# Minibinder variants against Rickettsiales RNA pyrophosphohydrolase

The target is RNA pyrophosphohydrolase from Rickettsiales.

Target sequence: MSDLYRLGIGIMMINQNDQVFVAERIKPKGAWQMPQGGIDKNESPKKALYREAMEEMGTNNFSIITESKNWYQYDFPLIYQNKWFNGKYRGQKQKWFLLKFLGDDNEININLYTPEFADWKWIDINKLENIIVDFKKSMYKKFQMNLRK

Starting binder sequence: MLEEIEYILDLLAEAYQAFDAGDKEKVKETIEKLKEAVKEIGWNDLIDIVNAFKKVDLNDKDAFEDAVMKMFDYFLVALQDEEAKEAQ

Predicted starting complex, target first:
């Protein structure tokens, strides 16, 4: 049976003021997201977390508050599922990590590797839904709800 | 702009199809078309990302799939944004 979902991790990093790290995509302008990436073959979700955090934020100076119990999934638009990866994947599913940032803002470097982002900022958690792209909003809402429980 | 982004998404699918078939020359050719398509829509800020994609080791399946997924996510979000603009 083929694997229907590509495995990944997501990062919700908060600072000492309980604000969430978000990064602006180079395109389109005004599209902000929390960092995320794939889990390599034979890589644990936690190992992938540290690799992706260094690649996307330039720092591992955080503590893990929690690793999500659930996998959060989203499907690709149907018209791309048959083309995408030769139909190997229907979408992605991700373990999400809540992190507490322990450093100073000057430790954050979104340009350490190949730039994926144009900018970054801290935002209040209540504003996340206003800036997250539509097809991922359902996933983020479910994760946020589970954190408050 | 929708057609150009859809073409880019099709090129990404074609690159993976060629990769899965073991046709490394077709992968390289398709990525060059991708680079040209990104330039044509004026998104030169993304050329560094496309060049990084060109450098991915084609013997490293995990790295290639990760790179393709990141590129797909980039342009799928761009397509959704363009669709929202045209609905207004």
């Amino acid at each position: 049976m083929s694997d229907l979902y590509r495995l990944g991790i997501g990062i919700m990093m908060i600072n000492q003021n309980d604000q969430v790290f978000v990064a602006e995509r180079i395109k389109p302008k005004g599209a902000w997201q929390m960092p995320q990436g794939g889990i390599d073959k034979n890589e644990s979700p936690k190992k992938a977390l540290y690799r992706e955090a260094m690649e996307e934020m330039g720092t591992n100076n955080f503590s893990i508050i929690t690793e999500s119990k659930n996998w959060y999934q989203y499907d690709f638009p149907l018209i791309y599922q048959n083309k995408w990866f030769n139909g190997k994947y229907r979408g992605q599913k991700q373990k999400w990590f809540l992190l507490k940032f322990l450093g100073d803002d000057n430790e954050i470097n979104i340009n350490l590797y190949t730039p994926e982002f144009a900018d970054w900022k801290w935002i209040d958690i209540n504003k996340l839904e206003n800036i997250i792209v539509d097809f991922k909003k359902s996933m983020y809402k479910k994760f946020q709800m589970n954190l408050r429980k | 702009m929708l057609e150009e982004i859809e073409y880019i998404l099709d090129l990404l699918a074609e690159a993976y199809q060629a990769f899965d078939a073991g046709d490394k020359e077709k992968v390289k050719e398709t990525i060059e078309k991708l680079k040209e398509a990104v330039k044509e829509i004026g998104w030169n800020d993304l050329i560094d990302i496309v060049n990084a994609f060109k450098k991915v080791d084609l013997n490293d399946k995990d790295a290639f799939e990760d790179a393709v997924m990141k590129m797909f996510d980039y342009f799928l979000v761009a397509l959704q944004d363009e669709e929202a603009k045209e609905a207004q």

However plausible they look, the structures and binding effects described here are computed predictions, not measurements.

## Candidate 1

Carrying leucine 12 to glycine, tyrosine 16 to arginine and aspartate 45 to glutamate, the binder is predicted to attach less firmly than the starting design, which remains the reference (the best design so far).

In the reference, Tyr16 rests against the target's Phe85 and Asn86, Asp45 forms a salt bridge with its Lys27, and Leu12 makes no consistent contact. The candidate cannot be placed reliably on the target. Glycine may destabilize the first helix, and losing the aromatic ring may cost packing, but these effects cannot be separated.

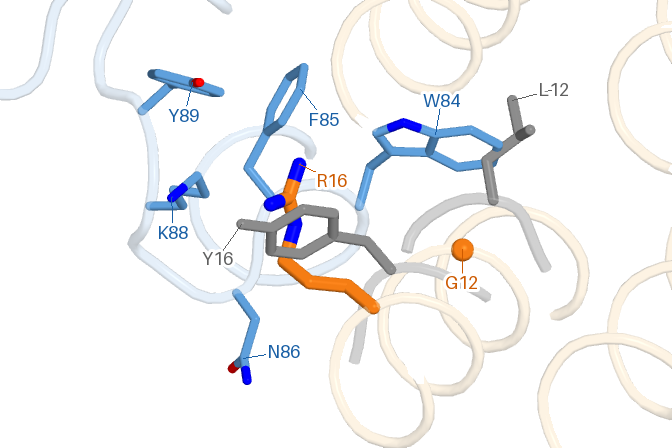
Tyrosine 16 to arginine and leucine 12 to glycine with target Trp84, Phe85 and Asn86, showing old side chains in gray, new ones in orange and target residues in blue. Each close-up shows one of several predicted models, with close polar atoms joined by dashes; the text counts only contacts that most of the models share.

## Candidate 2

Together, aspartate 20 to lysine, valine 68 to leucine and glutamine 80 to lysine are predicted to be unfavorable for binding.

The reference's Asp20 hydrogen-bonds to target Asn86, while Val68 and Gln80 lie against target Phe85 and Phe135, respectively. The candidate has no dependable bound arrangement, so it is unclear which disturbance matters. None of the replacements is kept.

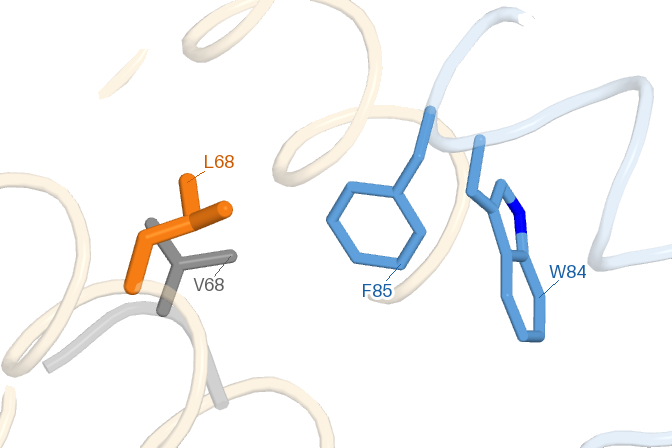
Valine 68 to leucine beside target Trp84 and Phe85.

## Candidate 3

Aspartate 62 to proline appears inconsequential for predicted binding, and the reference stands.

Asp62, in the binder's fourth helix, hydrogen-bonds to the backbone of target Lys41 but sits close to the negative charge of target Asp40. Proline only grazes Lys41. Relief from repulsion may offset the lost bond and packing.

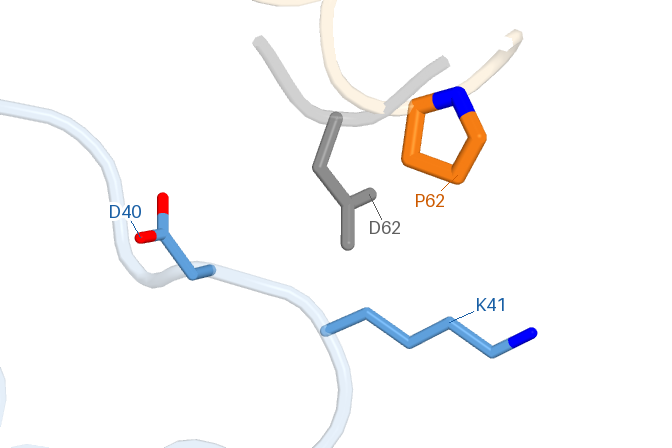
Aspartate 62 to proline beside target Asp40 and Lys41.

## Candidate 4

If aspartate 10 to glutamine, phenylalanine 72 to aspartate and leucine 76 to methionine are introduced, binding is expected to weaken.

In the reference, Asp10 pairs with target Lys83, Phe72 meets target Phe76 and Trp84, and Leu76 meets target Pro77, Tyr80 and Phe135. The candidate's placement is uncertain. Putting a carboxylate against aromatic rings could be costly, as could giving up the salt bridge. The reference is unchanged.

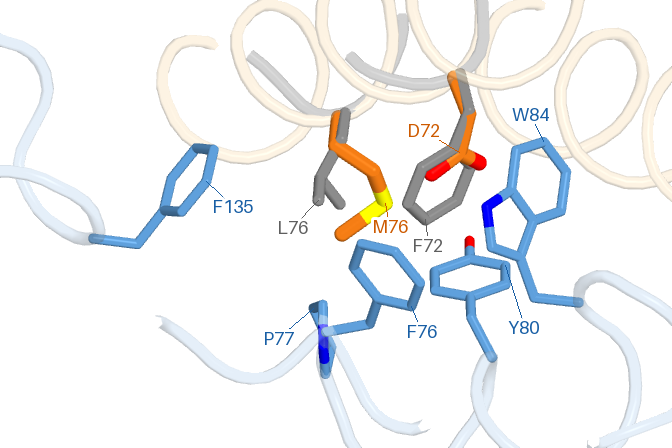
Phenylalanine 72 to aspartate and leucine 76 to methionine, overlaid on the reference pose near target Phe76, Tyr80, Trp84 and Phe135.

## Candidate 5

With isoleucine 49 to threonine, the binder is predicted to attach far more firmly. This candidate becomes the reference.

Ile49, in the third helix, only brushes the target's Ile26 and its loop from Thr114 to Glu116. Threonine is smaller and carries a hydroxyl, and it hydrogen-bonds to the backbone of target Pro115. The gain belongs to this replacement and may reflect the new bond, an easier fit than isoleucine allows, or both.

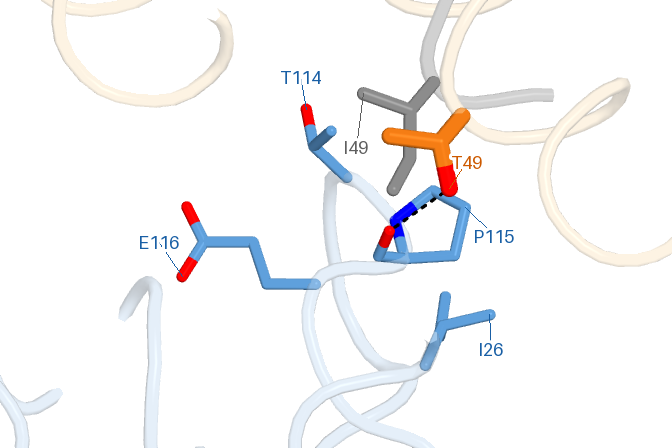
Isoleucine 49 to threonine with target Ile26, Thr114, Pro115 and Glu116.

## Candidate 6

The combination of aspartate 48 to glycine, threonine 49 to leucine and phenylalanine 72 to glutamine is computed to be favorable for binding. All three enter the reference.

Binder position 48 remains marginal to target Pro115, and Leu49 trades the threonine's hydrogen bond for light contact with the same loop. Gln72 lies against target Trp84 and Phe85, as the phenylalanine does in the outgoing reference. These contacts do not explain the gain, though they show that neither that bond nor the ring is indispensable in this combination.

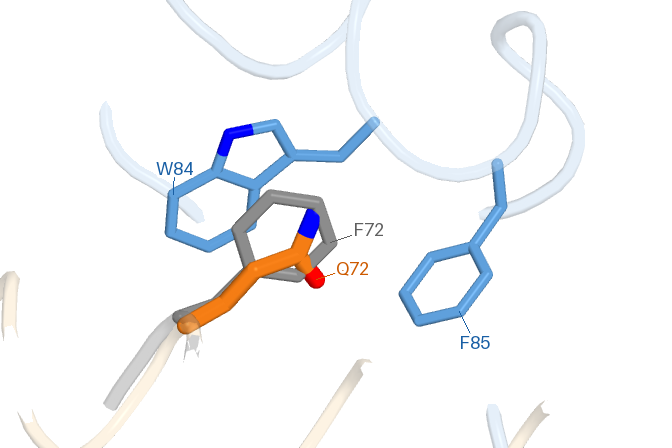
Phenylalanine 72 to glutamine beside target Trp84 and Phe85.

## Candidate 7

Leucine 46 to methionine, aspartate 66 to leucine and aspartate 73 to glutamate together appear detrimental to modelled binding, and are not retained.

Met46 preserves contact with target Ile26 and Lys27, and Glu73 keeps the salt bridges to target Arg25 and Lys136. Leu66, however, cannot pair with target Arg6 as aspartate does, and binder Lys70 loses its bridge to target Glu52. Those lost charge pairs are a plausible cause, although no replacement is tested alone.

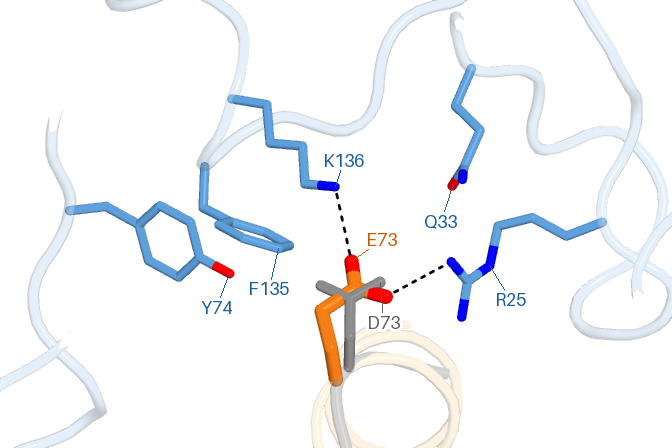
Aspartate 73 to glutamate with target Arg25, Phe135 and Lys136.

## Candidate 8

If leucine 46 to arginine is introduced, binding is predicted to weaken, so the reference keeps leucine.

This binder loop residue sits against target Ile26 and Lys27. Arginine maintains those contacts and adds hydrogen bonds to their backbone, but neighboring binder Asp45 loses its salt bridge to Lys27. A positive charge beside that lysine may cost more than the new bonds return.

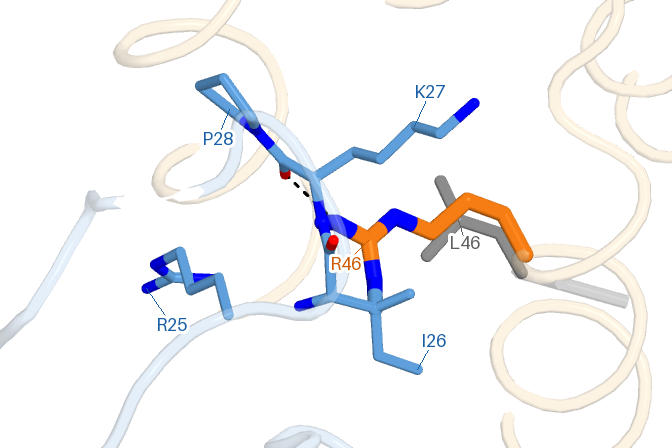
Leucine 46 to arginine along target Arg25, Ile26, Lys27 and Pro28.

## Candidate 9

Carrying tryptophan 43 to glutamate, the binder is expected to hold the target less firmly. The reference stays as it is.

Trp43, in the same binder loop, leans on target Lys27. Glutamate forms a salt bridge with that lysine, but the one from binder Asp45 disappears. The candidate seems merely to exchange charge partners while giving up the broad indole surface.

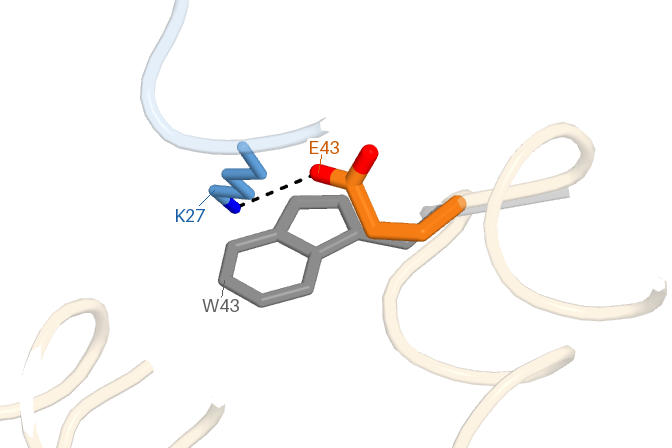
Tryptophan 43 to glutamate beside target Lys27.

## Candidate 10

As a set, alanine 52 to glutamine, aspartate 62 to lysine and glutamate 65 to histidine are predicted to be strongly unfavorable for binding, and are dropped.

Binder position 52 stays peripheral, and Lys62 turns the repulsion from target Asp40 into a salt bridge. His65 still hydrogen-bonds to target Tyr89, but target Arg6 loses its salt bridges to both position 65 and binder Asp66. Depriving Arg6 of these acidic partners probably outweighs the new pair.

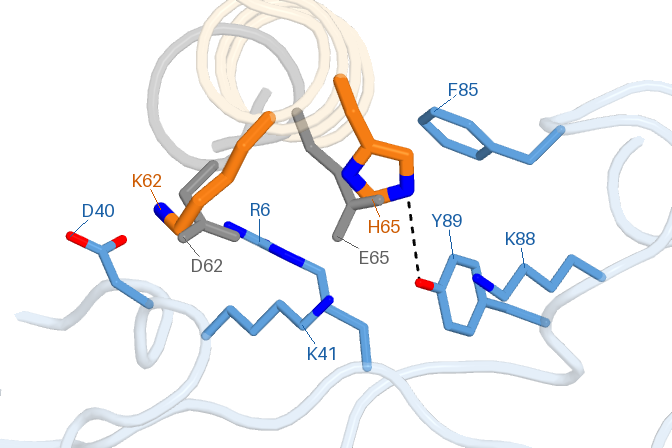
Glutamate 65 to histidine and aspartate 62 to lysine with target Arg6, Asp40 and Tyr89.

## Candidate 11

Aspartate 62 to tyrosine, aspartate 66 to histidine and methionine 69 to leucine jointly appear very detrimental to computed binding. The reference holds.

Tyr62 lacks the hydrogen bond to the backbone of target Lys41, while Leu69 touches the same residues as methionine. His66 hydrogen-bonds to target Arg6 and Asp40 but forfeits the Arg6 salt bridge, and binder Lys70 loses its bridges to target Glu52 and Glu56. Disruption of this charged network is a likely contributor.

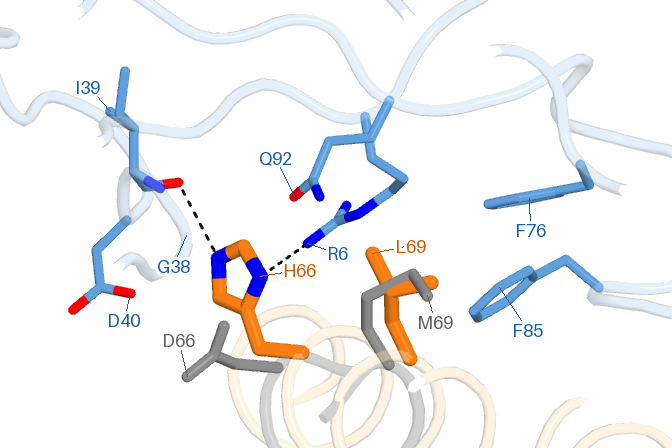
Methionine 69 to leucine and aspartate 66 to histidine with target Arg6, Gly38, Asp40 and Phe76.

## Candidate 12

If leucine 9 to tyrosine, glutamate 65 to arginine and glutamine 80 to phenylalanine are introduced, predicted binding weakens sharply. None is carried forward.

The reference sets Leu9 against target Tyr80 and Gln80 against target Phe135, and pairs Glu65 with target Arg6. No trustworthy complex emerges for the candidate. Charge reversal beside Arg6 is one possible cause, and the added aromatic bulk is another.

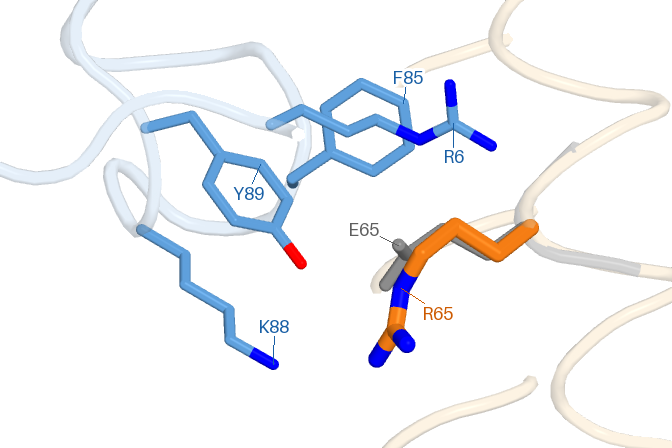
Glutamate 65 to arginine, overlaid on the reference pose near target Arg6, Phe85, Lys88 and Tyr89.

## Candidate 13

With methionine 69 to histidine, the binder is modelled as attaching less firmly, and methionine stays.

Met69 reaches from the fourth helix to the target's Arg6, Phe76, Phe85 and Gln92. Histidine remains among these neighbors and hydrogen-bonds to the target's Tyr74 and Gln92. A flexible, nonpolar chain probably suits this partly aromatic site better than a rigid polar ring, which must shed water to enter.

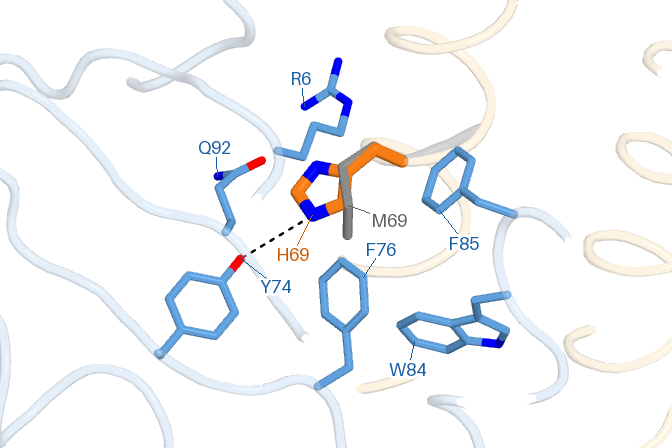
Methionine 69 to histidine among target Arg6, Tyr74, Phe76, Phe85 and Gln92.

## Candidate 14

Glutamine 80 to tryptophan is predicted to be highly unfavorable for binding and is not adopted.

Either side chain, late in the fourth helix, contacts target Phe135. Elsewhere, binder Tyr74 loses its packing against target Glu116, and binder Glu65 gains a salt bridge to target Lys88. The bulky indole may shift the helix, but the contacts do not account for so large a loss.

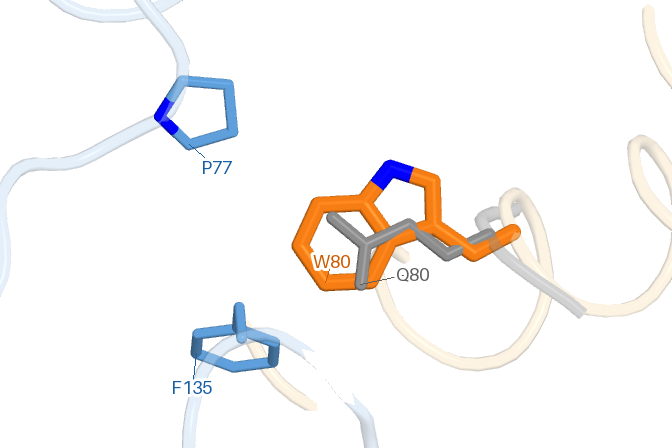
Glutamine 80 to tryptophan beside target Pro77 and Phe135.

## Candidate 15

In combination, alanine 13 to leucine, tyrosine 16 to phenylalanine and glutamine 80 to leucine appear severely detrimental to predicted binding. The reference is retained.

Binder position 13 switches from target Lys83 to Trp84, Phe16 loses contact with target Phe85, and Leu80 still meets target Phe135. Binder Leu9 and Asp20 also lose their contacts with target Tyr80 and Asn86, respectively. This suggests a displaced first helix, though position 80 may contribute too.

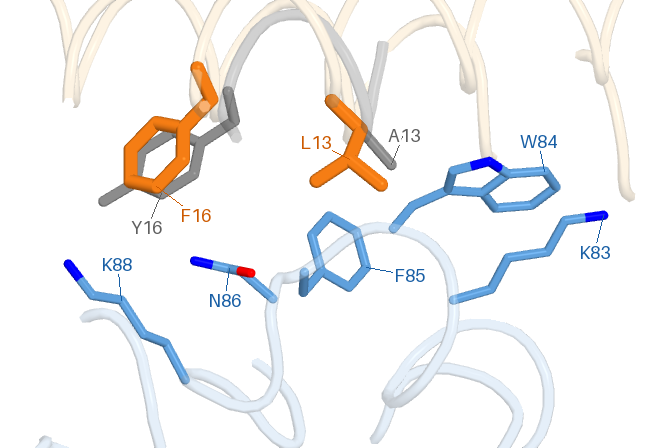
Tyrosine 16 to phenylalanine and alanine 13 to leucine with target Lys83, Trp84, Phe85 and Asn86.

## Candidate 16

If leucine 46 to glutamate, glutamate 65 to phenylalanine and valine 68 to methionine are introduced, binding is expected to weaken greatly. The set is not kept.

Glu46 takes over the salt bridge to target Lys27 from binder Asp45 and gives up contact with target Ile26. Phe65 can neither pair with target Arg6 nor hydrogen-bond to target Tyr89, while Met68 stays against target Phe85. Lost polar interactions and poorer loop packing may both matter.

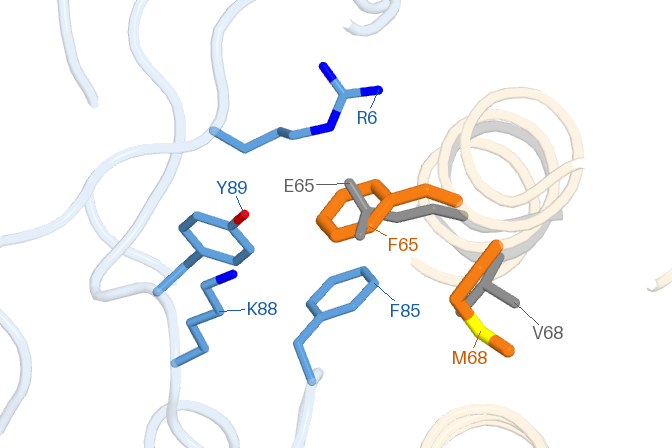
Glutamate 65 to phenylalanine and valine 68 to methionine with target Arg6, Phe85 and Tyr89.

## Candidate 17

Carrying valine 68 to lysine, the binder is predicted to attach far less firmly, so valine remains.

Val68 offers a compact nonpolar surface to target Phe85. With lysine, the binder cannot be positioned with confidence. A long, charged chain presumably fits poorly in the space against that ring.

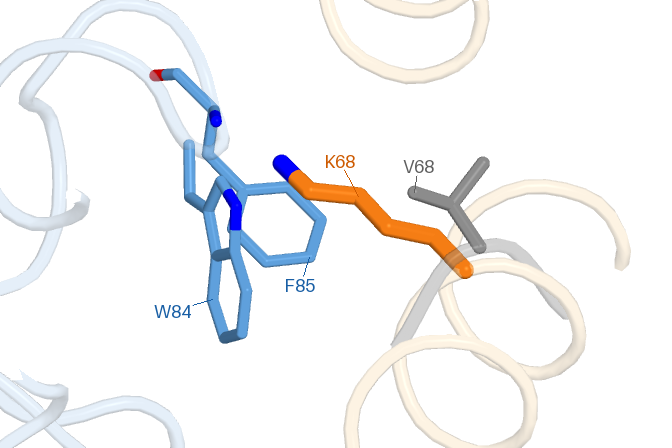
Valine 68 to lysine, overlaid on the reference pose near target Trp84 and Phe85.

## Candidate 18

Together, glutamate 6 to methionine, leucine 46 to isoleucine and alanine 78 to leucine are predicted to be favorable for binding. This candidate becomes the reference.

Binder position 6 only skims target Tyr80 in either form. Ile46 keeps contact with target Ile26 but leaves Lys27, while Leu78 settles against target Lys27 and Pro28, where alanine scarcely reaches the proline. This added nonpolar contact may outweigh losses such as the salt bridge from binder Asp73 to target Arg25, but no single replacement can be credited.

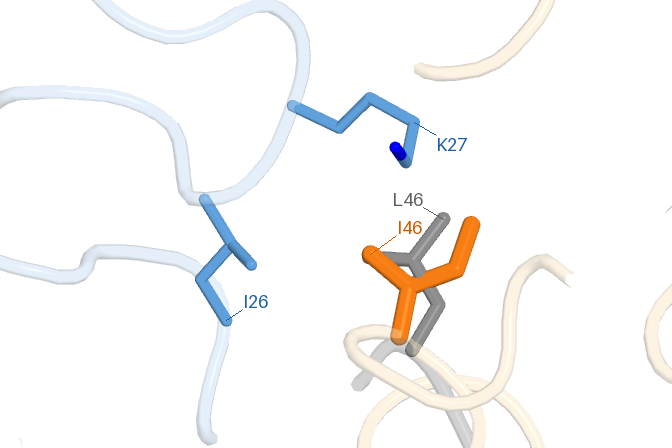
Leucine 46 to isoleucine beside target Ile26 and Lys27.

## Overall design and what the target favors

Candidate 18 is the best design overall, with a confidently modelled interface and much better predicted binding than the start. It carries forward Met6, Ile46, Gly48, Leu49, Gln72 and Leu78.

Final binder sequence: MLEEIMYILDLLAEAYQAFDAGDKEKVKETIEKLKEAVKEIGWNDIIGLVNAFKKVDLNDKDAFEDAVMKMQDYFLVLLQDEEAKEAQ

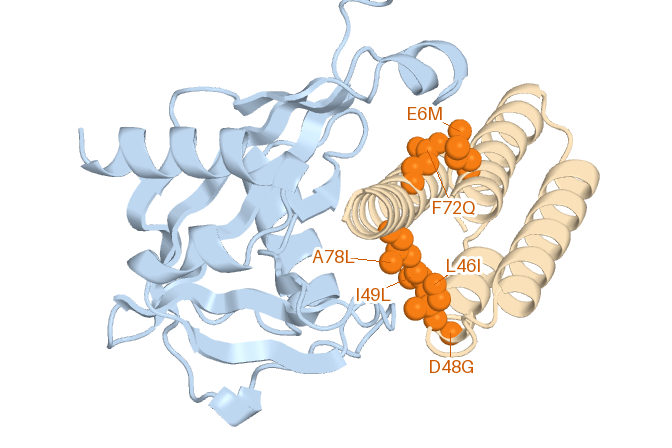
The whole final complex, with the target in pale blue, the binder in pale orange and side chains that differ from the start as orange spheres.

The predictions favor an interface carried by the binder's fourth helix. Its acidic Glu65 and Asp66 face target Arg6, Lys70 pairs with target Glu52 and Glu56, and Asp73 pairs with target Lys136. Compact Val68 and flexible Met69 supply nonpolar surface around target Phe85. At binder position 80, glutamine is strongly preferred to tryptophan.

Support comes from the first helix, where the favored designs keep small Ala13 and aromatic Tyr16, and from Trp43, Asp45 and a branched nonpolar residue at 46 around target Ile26 and Lys27. At binder position 49, threonine is much preferred to isoleucine, while the leucines at 49 and 78 are supported only in combinations.

The predictions argue against removing the acids that face target Arg6, and against lysine at binder position 68, histidine at 69, arginine at 46 and glutamate at 43. They also caution against adding a hydrogen bond or salt bridge at the expense of an existing charge pair or a well-fitted nonpolar side chain.